Designing an antibody Fv against an RBP11-like protein

The target is the DNA-directed RNA polymerase RBP11-like dimerisation domain-containing protein from Enterocytozoonidae: MEQINEFRKIEIFKELCGSNSIDVKLNGEGHTAASVITERLVDMTEFAAYKIAHPTDSFVTIRIKTNENPIATFKKCVKSIVYDLNDLMEQVKNGC

The starting binder is an Fv, a pair of heavy and light variable domains: VH: QVQLVQSGAEVKKPGASVKVSCKASGYTFTNYAIGWFRQAPGQGLEWIGDIYLSDGDTNYNEIFKGKATMTADTSTNTAYMELSSLRSEDTAVYYCSRRIRRTPFNYWGQGTLVTVSS VL: DIQMTQRPDSLSASVGDRVTMSCKSSQSPTRLLGPAAAITWYQQKPGQPPKLLIYWRILRASGVPDRFSGSGSGTDFTFTISSLQPEDIATYYCQNNYNGVWTFGQGTKVEIK

Backbone model:
């Protein structure tokens, strides 16, 4: 298999009007990843929602609006999710 | 930049009431709460309650129900906290602070000293 | 009724030392995942309002130096200053939110020897 494509997992789009809004496109993801991330982003931001524009699309787009740096906010959100999941795994090991 | 500016220091007699204001300025979200806290001299922090500025919805620490009353004026982006039936042990610095949803309080007012003495 | 107990009440350390303090909650959070059960750490210097350092156990607030960190699970949480600086003299408070109720620890006072 030669180098047949340059897959980018995450693409970020900023709005032209200078608001603190971005769209984060997650290639190869759907409702599962988007719902987990968006549910937590709602707790950190003015606005967070996701959509799959067409049912057959192989990507999901998450829109984020915040007073803080929206890219930094997205990273903090993911870091928090990862930490909680690792903590849960450790609790299962210790409880079993 | 978000700023919270509180009203000035107050000196009150026991049995009186006091109303402290907290004006928010700068870019503001529609989904935030103002929390009220007190800190007696040399003591730690104590949460009084939260109020959502957009609709006036409130959540009080049980020990302050009947003692504190929080209100908001959305046209001026100002939150208020009134303490009734003041006692000397209510002498403290009172803070307002802002949070968005479930994130913690990240912007704080400068504090308002309320002194209750005969 | 949630109580937050911090240890120690005070400590003295030299510039450059690793400083560690703890915060223990009287009840475990009801959620295994989610920010509502997360621990917050504040710094407060005399005559100033509290300053947010760490939230949701591990996240540093904007502009907070990376020498400050938090960790923990269940009811036991830790705050660490990896290399104490002179400007870190302050009282540090942990805070929790449980079912909409915000509760602070009594504070840990940090001094430089």

Numbering runs sequentially along each chain and follows no antibody scheme. Binder residues are labelled heavy or light, and all others belong to the target. Every structure and binding effect here is computed, and none has been measured.

The heavy chain meets the end of a helix at V42, D43 and M44, along with loop and strand residues including T45, E46 and N67. The light chain shares that helix and also covers a helical face running from basic K76 and K79, past Y83, to acidic D84 and D87. Each variant is made from the incumbent, the best design so far.

1. Light I58->T changes a CDR-L2 isoleucine that rests against K79 and Y83. In predicted binding, the substitution makes the binder far inferior to the incumbent. The variant cannot be placed reliably on the target. A plausible inference is that small, polar threonine covers the tyrosine ring and the lysine's hydrocarbon stem poorly.

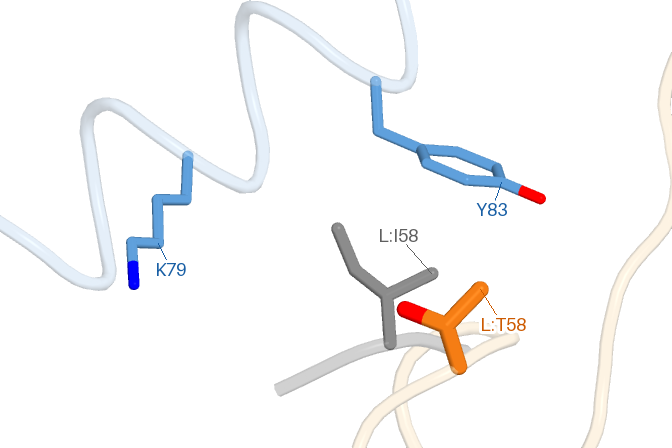
Light I58->T beside K79 and Y83, with the old side chain gray, the new one orange and target residues blue. Throughout, dashed lines are the polar contacts of just the one model drawn; the discussion ignores those that don't recur across predictions.

2. Heavy N31->Y replaces a CDR-H1 asparagine that hydrogen-bonds to the E46 backbone. Set against the incumbent, the variant is predicted to bind tighter, and it is carried forward. The tyrosine gives up that bond and lies against E46. Heavy Y32 now touches and hydrogen-bonds to E46, and heavy R98 bonds to N67, although heavy Y27 loses its packing there. The gain probably comes from neighbouring rings enclosing the glutamate.

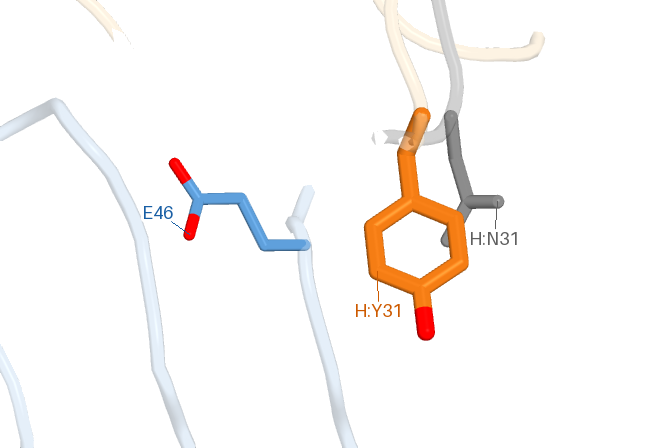
Heavy N31->Y beside target E46.

3. Heavy I100->L, light G34->R and light I58->M come together. Heavy I100, in CDR-H3, touches T45 and E46; light G34, in CDR-L1, grazes R40 and D84; light I58 meets K79 and Y83. The modelled complex seems more tightly bound, and all three substitutions are kept. The leucine adds M44, the arginine makes only glancing contacts, and the methionine retains Y83 alone. Heavy R98 loses its N67 bond, and light L59 and light R60 no longer lie close to K79. Extra hydrophobic contact and less charge repulsion may help, but no substitution is isolated.

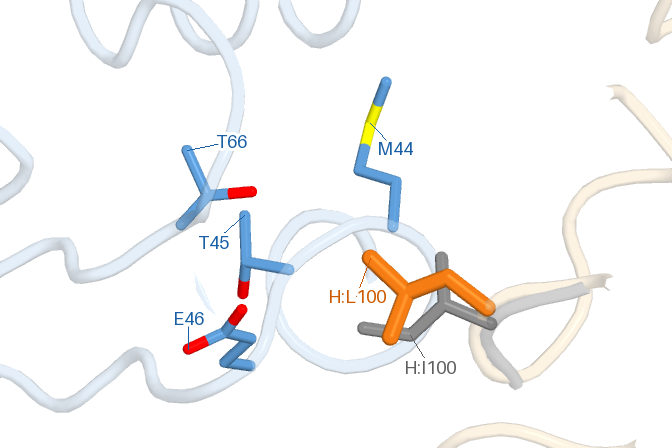
Heavy I100->L among target M44, T45, E46 and T66.

4. Heavy T103->L alters a CDR-H3 residue lying against M44. It is expected to leave the binder holding the target about as tightly, so the incumbent stays. The leucine keeps M44, and light M58 and light L59 reach K79, but heavy L100 loses M44. These gains and losses may cancel.

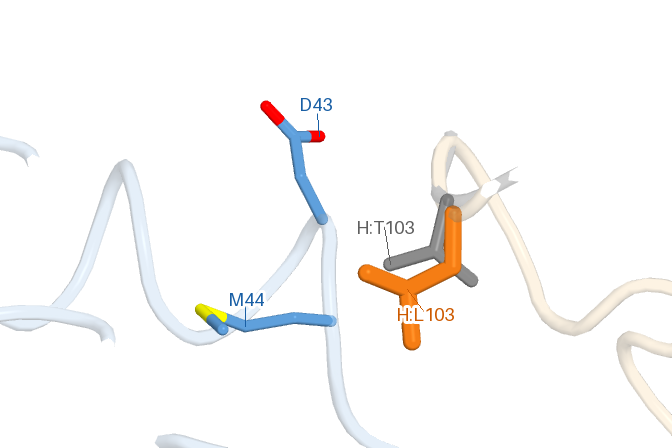
Heavy T103->L near target D43 and M44.

5. Heavy T103->G, heavy N106->Q and light M58->L change residues that respectively touch M44, skim E68 and lean on Y83. For computed binding, the result is far inferior to the incumbent. No dependable arrangement of the complex emerges. Glycine removes a side chain and may loosen CDR-H3, while branched leucine may fit Y83 less well, but their effects cannot be separated.

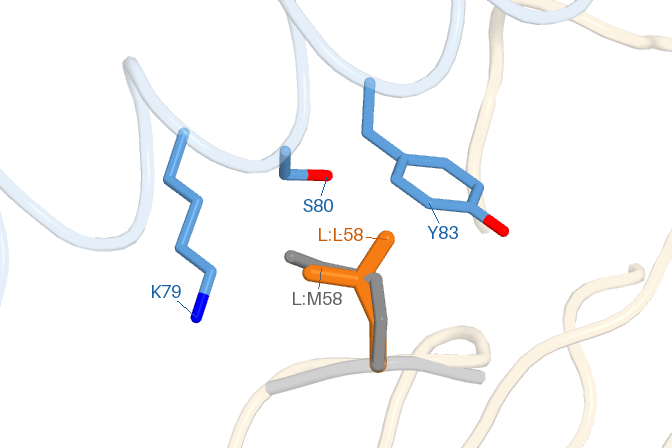
Light M58->L beside target K79, S80 and Y83.

6. Heavy Y31->N, light R34->S and light A36->T replace the ring on E46, an arginine at the fringe of E39, R40 and D84, and an alanine with no lasting contact. Compared with the incumbent, the variant is predicted to bind more weakly. The asparagine only brushes E46, the serine grazes R40 and D84, and the threonine finds no steady partner. Given variant 2, losing the tyrosine is a likely contributor.

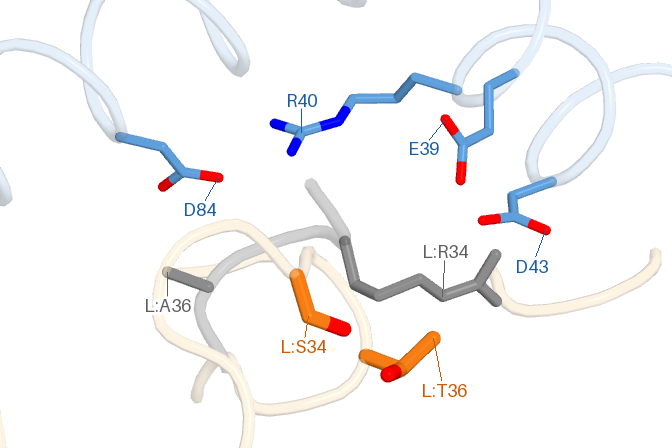
Light R34->S and light A36->T near target E39, R40, D43 and D84.

7. Heavy S54->G, heavy T103->L and light R60->Q change a CDR-H2 serine without stable contact, the threonine on M44, and an arginine making a backbone hydrogen bond with K76. The computed complex seems more tightly bound, and this variant becomes the incumbent. The glycine stays unengaged, the glutamine preserves the bond, and the leucine reproduces the contact shifts of variant 4. Since leucine alone is about neutral, the gain presumably needs at least one of the others. Removing a positive charge near K76 and K79 is a reasonable guess.

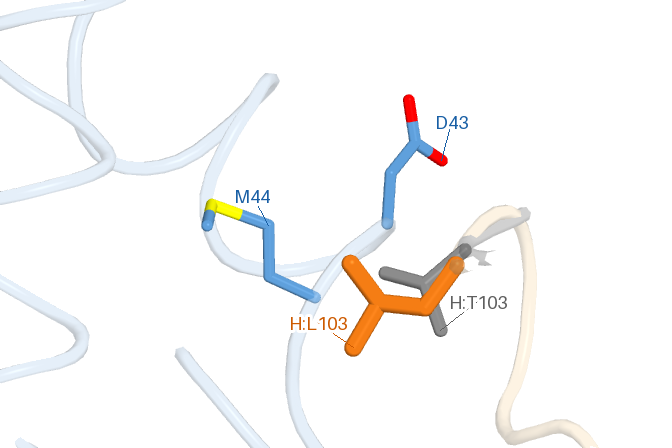
Heavy T103->L beside target D43 and M44.

8. Heavy Y31->N, light R57->Y and light Q60->R affect the ring on E46, an arginine that lies on Y83 and forms salt bridges with D84 and D87, and the glutamine bonded to K76. They are predicted to leave the binder holding the target far less tightly. The asparagine bonds to the E46 backbone, and the K76 bond survives. Light Y57 keeps Y83 and hydrogen-bonds to D84, but the salt bridges vanish, as does a bond from light S73 to D87. Lost charge pairing probably compounds the two reversions.

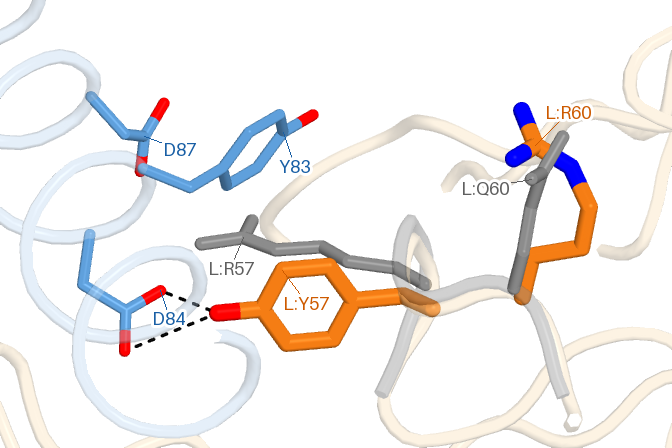
Light R57->Y and light Q60->R, with target Y83, D84 and D87.

9. Heavy Y31->W, heavy L103->I and light L59->I reshape the side chains on E46, on M44, and on K76 and K79, respectively. In modelled binding, they make the binder far inferior to the incumbent. Yet all those contacts persist, light I59 adds S80, and light S62 bonds to K76. The contacts do not explain the loss, though a larger ring or branching nearer the backbone could strain the fit.

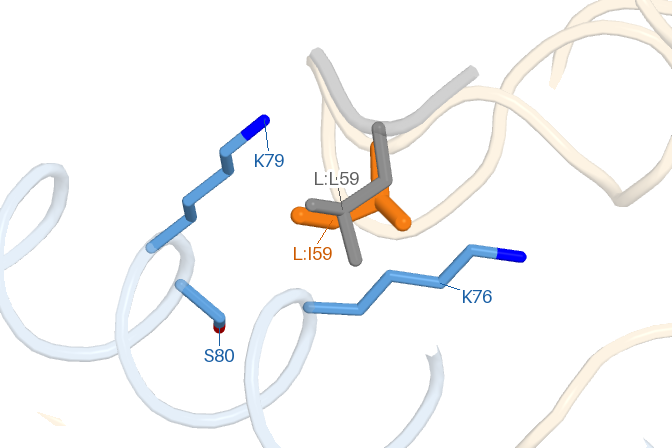
Light L59->I beside target K76, K79 and S80.

10. Light R57->Q changes only the arginine that rests on Y83 and pairs with D84 and D87. Against the incumbent, the variant is computed to bind more weakly. Glutamine still touches Y83 but, being neutral, forms no salt bridges. This suggests that the positive charge matters beyond the packing it accompanies.

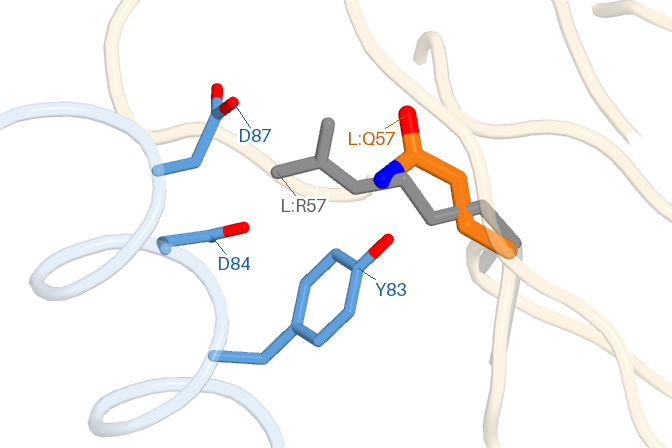
Light R57->Q facing target Y83, D84 and D87.

11. Heavy Y27->W, heavy R102->H and light A36->L replace a tyrosine against E46 and N67, an arginine salt-bridged to D43, and an alanine just reaching D84. The predicted complex seems more loosely bound. The tryptophan has no persistent contact, and the histidine keeps a backbone bond with D43 but trades the salt bridge for a hydrogen bond. The leucine gains packing with D84 and L88 and a backbone bond with D84, apparently too little to compensate.

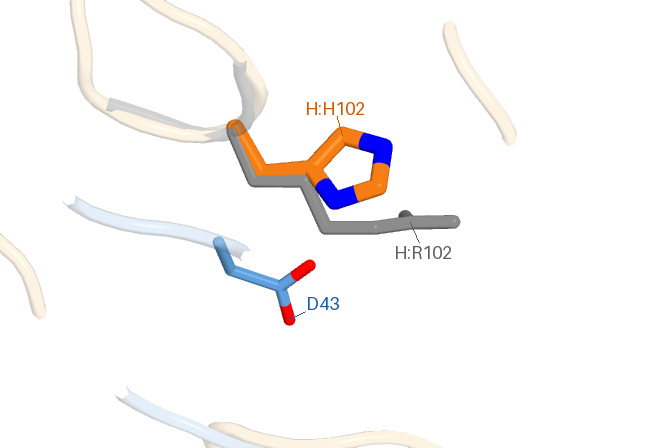
Heavy R102->H beside target D43.

12. Heavy Y27->D and heavy F29->L remove rings that touch E46, while heavy R101->H replaces an arginine that rests on D43 and hydrogen-bonds to the backbones of V42, T45 and E46. The binder is expected to hold the target far less tightly. The aspartate scarcely reaches N67, the leucine disengages, and the histidine touches D43 but bonds only to T45. E46 also loses its bond to heavy Y32 and its contact with heavy L100. Histidine is probably too short to span the backbone carbonyls, and aspartate may be repelled by E46.

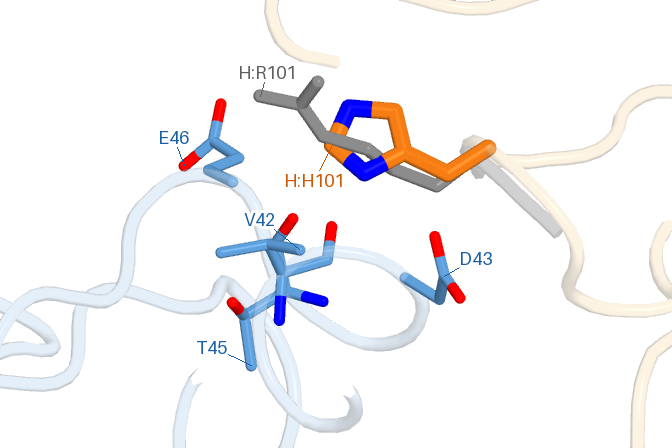
Heavy R101->H among target V42, D43, T45 and E46.

13. Light M58->W puts a large ring in place of the methionine on K79 and Y83. In predicted affinity, the binder becomes far inferior to the incumbent. Tryptophan keeps both partners and light W56 gains S80, but light L59 loses K79, and the bonds from light G72 to Y83 and light S73 to D87 disappear. The added bulk seems to push neighbouring residues off the helix.

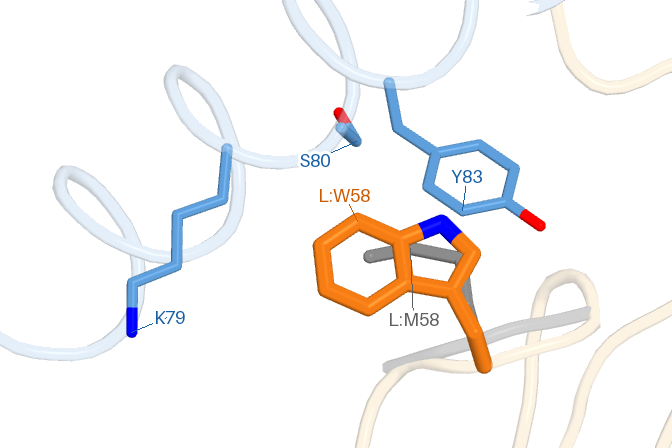
Light M58->W beside target K79, S80 and Y83.

14. Light Y55->S changes a framework tyrosine in only marginal contact with M44 and K76. Relative to the incumbent, the variant is predicted to bind far more weakly. Serine has no stable contact, but so small a change at the interface hardly explains the result. The ring may instead brace the adjacent CDR-L2.

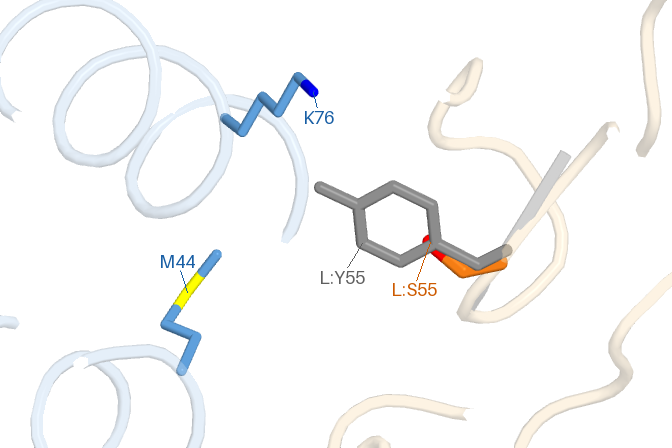
Light Y55->S near target M44 and K76.

15. Light R34->G, light M58->L and light Q60->R come together. In this incumbent, light R34 makes a backbone hydrogen bond with R40 and a salt bridge with D43; the methionine meets K79 and Y83, and the glutamine bonds to K76. The modelled complex seems far more loosely bound. Glycine exchanges the arginine's interactions for a backbone bond with D84, while the other positions keep their partners. The lost salt bridge and the positive charge restored near the lysines may both count, and a cost from leucine cannot be excluded.

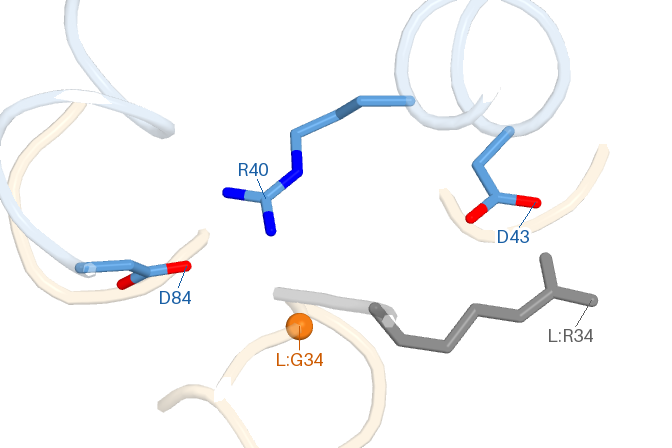
Light R34->G near target R40, D43 and D84.

16. Heavy Y27->P, heavy F29->L and light L33->E replace the tyrosine on E46 and N67, the phenylalanine on E46, and a leucine skimming E39. They are computed to leave the binder holding the target far less tightly. The binding geometry is too uncertain to read. Proline may distort a CDR-H1 stripped of these rings, and glutamate brings like charge toward E39.

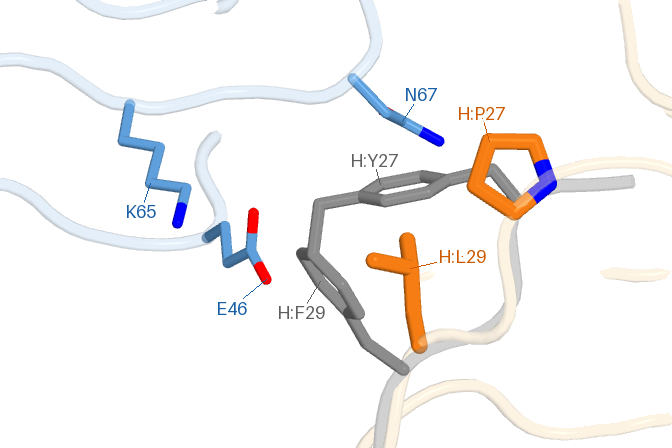
Heavy Y27->P and heavy F29->L near target E46, K65 and N67.

17. Heavy Y31->H, light R34->Y and light L59->T change the ring on E46, the arginine engaging R40 and D43, and the leucine against K76 and K79. In predicted binding, they make the binder far inferior to the incumbent. No trustworthy placement is found. A smaller ring, a lost charge and reduced hydrophobic surface could each contribute.

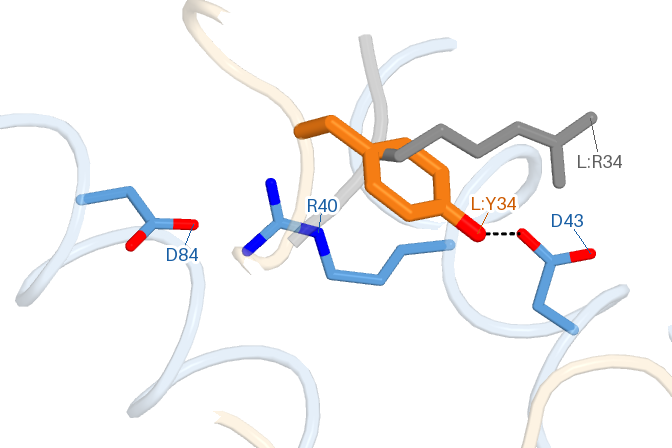
Light R34->Y near target R40, D43 and D84.

The best design overall is variant 7: VH: QVQLVQSGAEVKKPGASVKVSCKASGYTFTYYAIGWFRQAPGQGLEWIGDIYLGDGDTNYNEIFKGKATMTADTSTNTAYMELSSLRSEDTAVYYCSRRLRRLPFNYWGQGTLVTVSS VL: DIQMTQRPDSLSASVGDRVTMSCKSSQSPTRLLRPAAAITWYQQKPGQPPKLLIYWRMLQASGVPDRFSGSGSGTDFTFTISSLQPEDIATYYCQNNYNGVWTFGQGTKVEIK

It carries heavy N31->Y, S54->G, I100->L and T103->L, together with light G34->R, I58->M and R60->Q. It is predicted to bind far better than the starting design, with moderate confidence in the modelled interface.

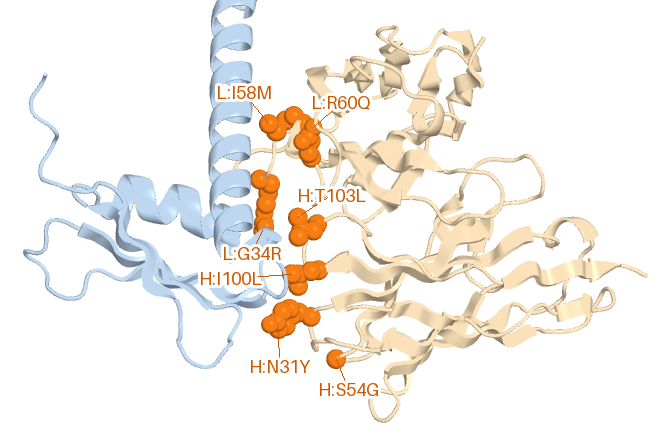
The whole final complex, with the target pale blue, the binder pale orange and side chains that differ from the start as orange spheres.

What does this target want from a binder? Around E46, the predictions favor aromatic side chains at heavy 27, 29, 31 and 32, with the clearest evidence for tyrosine at heavy 31. Leucines at heavy 100 and 103 cover M44 to E46, although neither is shown to help alone, and light W56 lies across R40, D43 and M44.

They also favor arginine opposite carboxylates and backbone carbonyls: light 57 for D84 and D87, heavy 102 and light 34 for D43, and heavy 101 at the helix end. Of these, only light 57 is tested by itself. Along K76, K79 and Y83, they favor medium-sized hydrophobic residues, methionine at light 58 and leucine at light 59, followed by neutral glutamine at light 60.

The predictions argue against neutralizing light R57, placing either a small polar residue or a bulky ring at light 58, and shrinking light Y55, however peripheral it looks. Less directly, they discourage stripping the CDR-H1 rings or returning positive charge to light 60.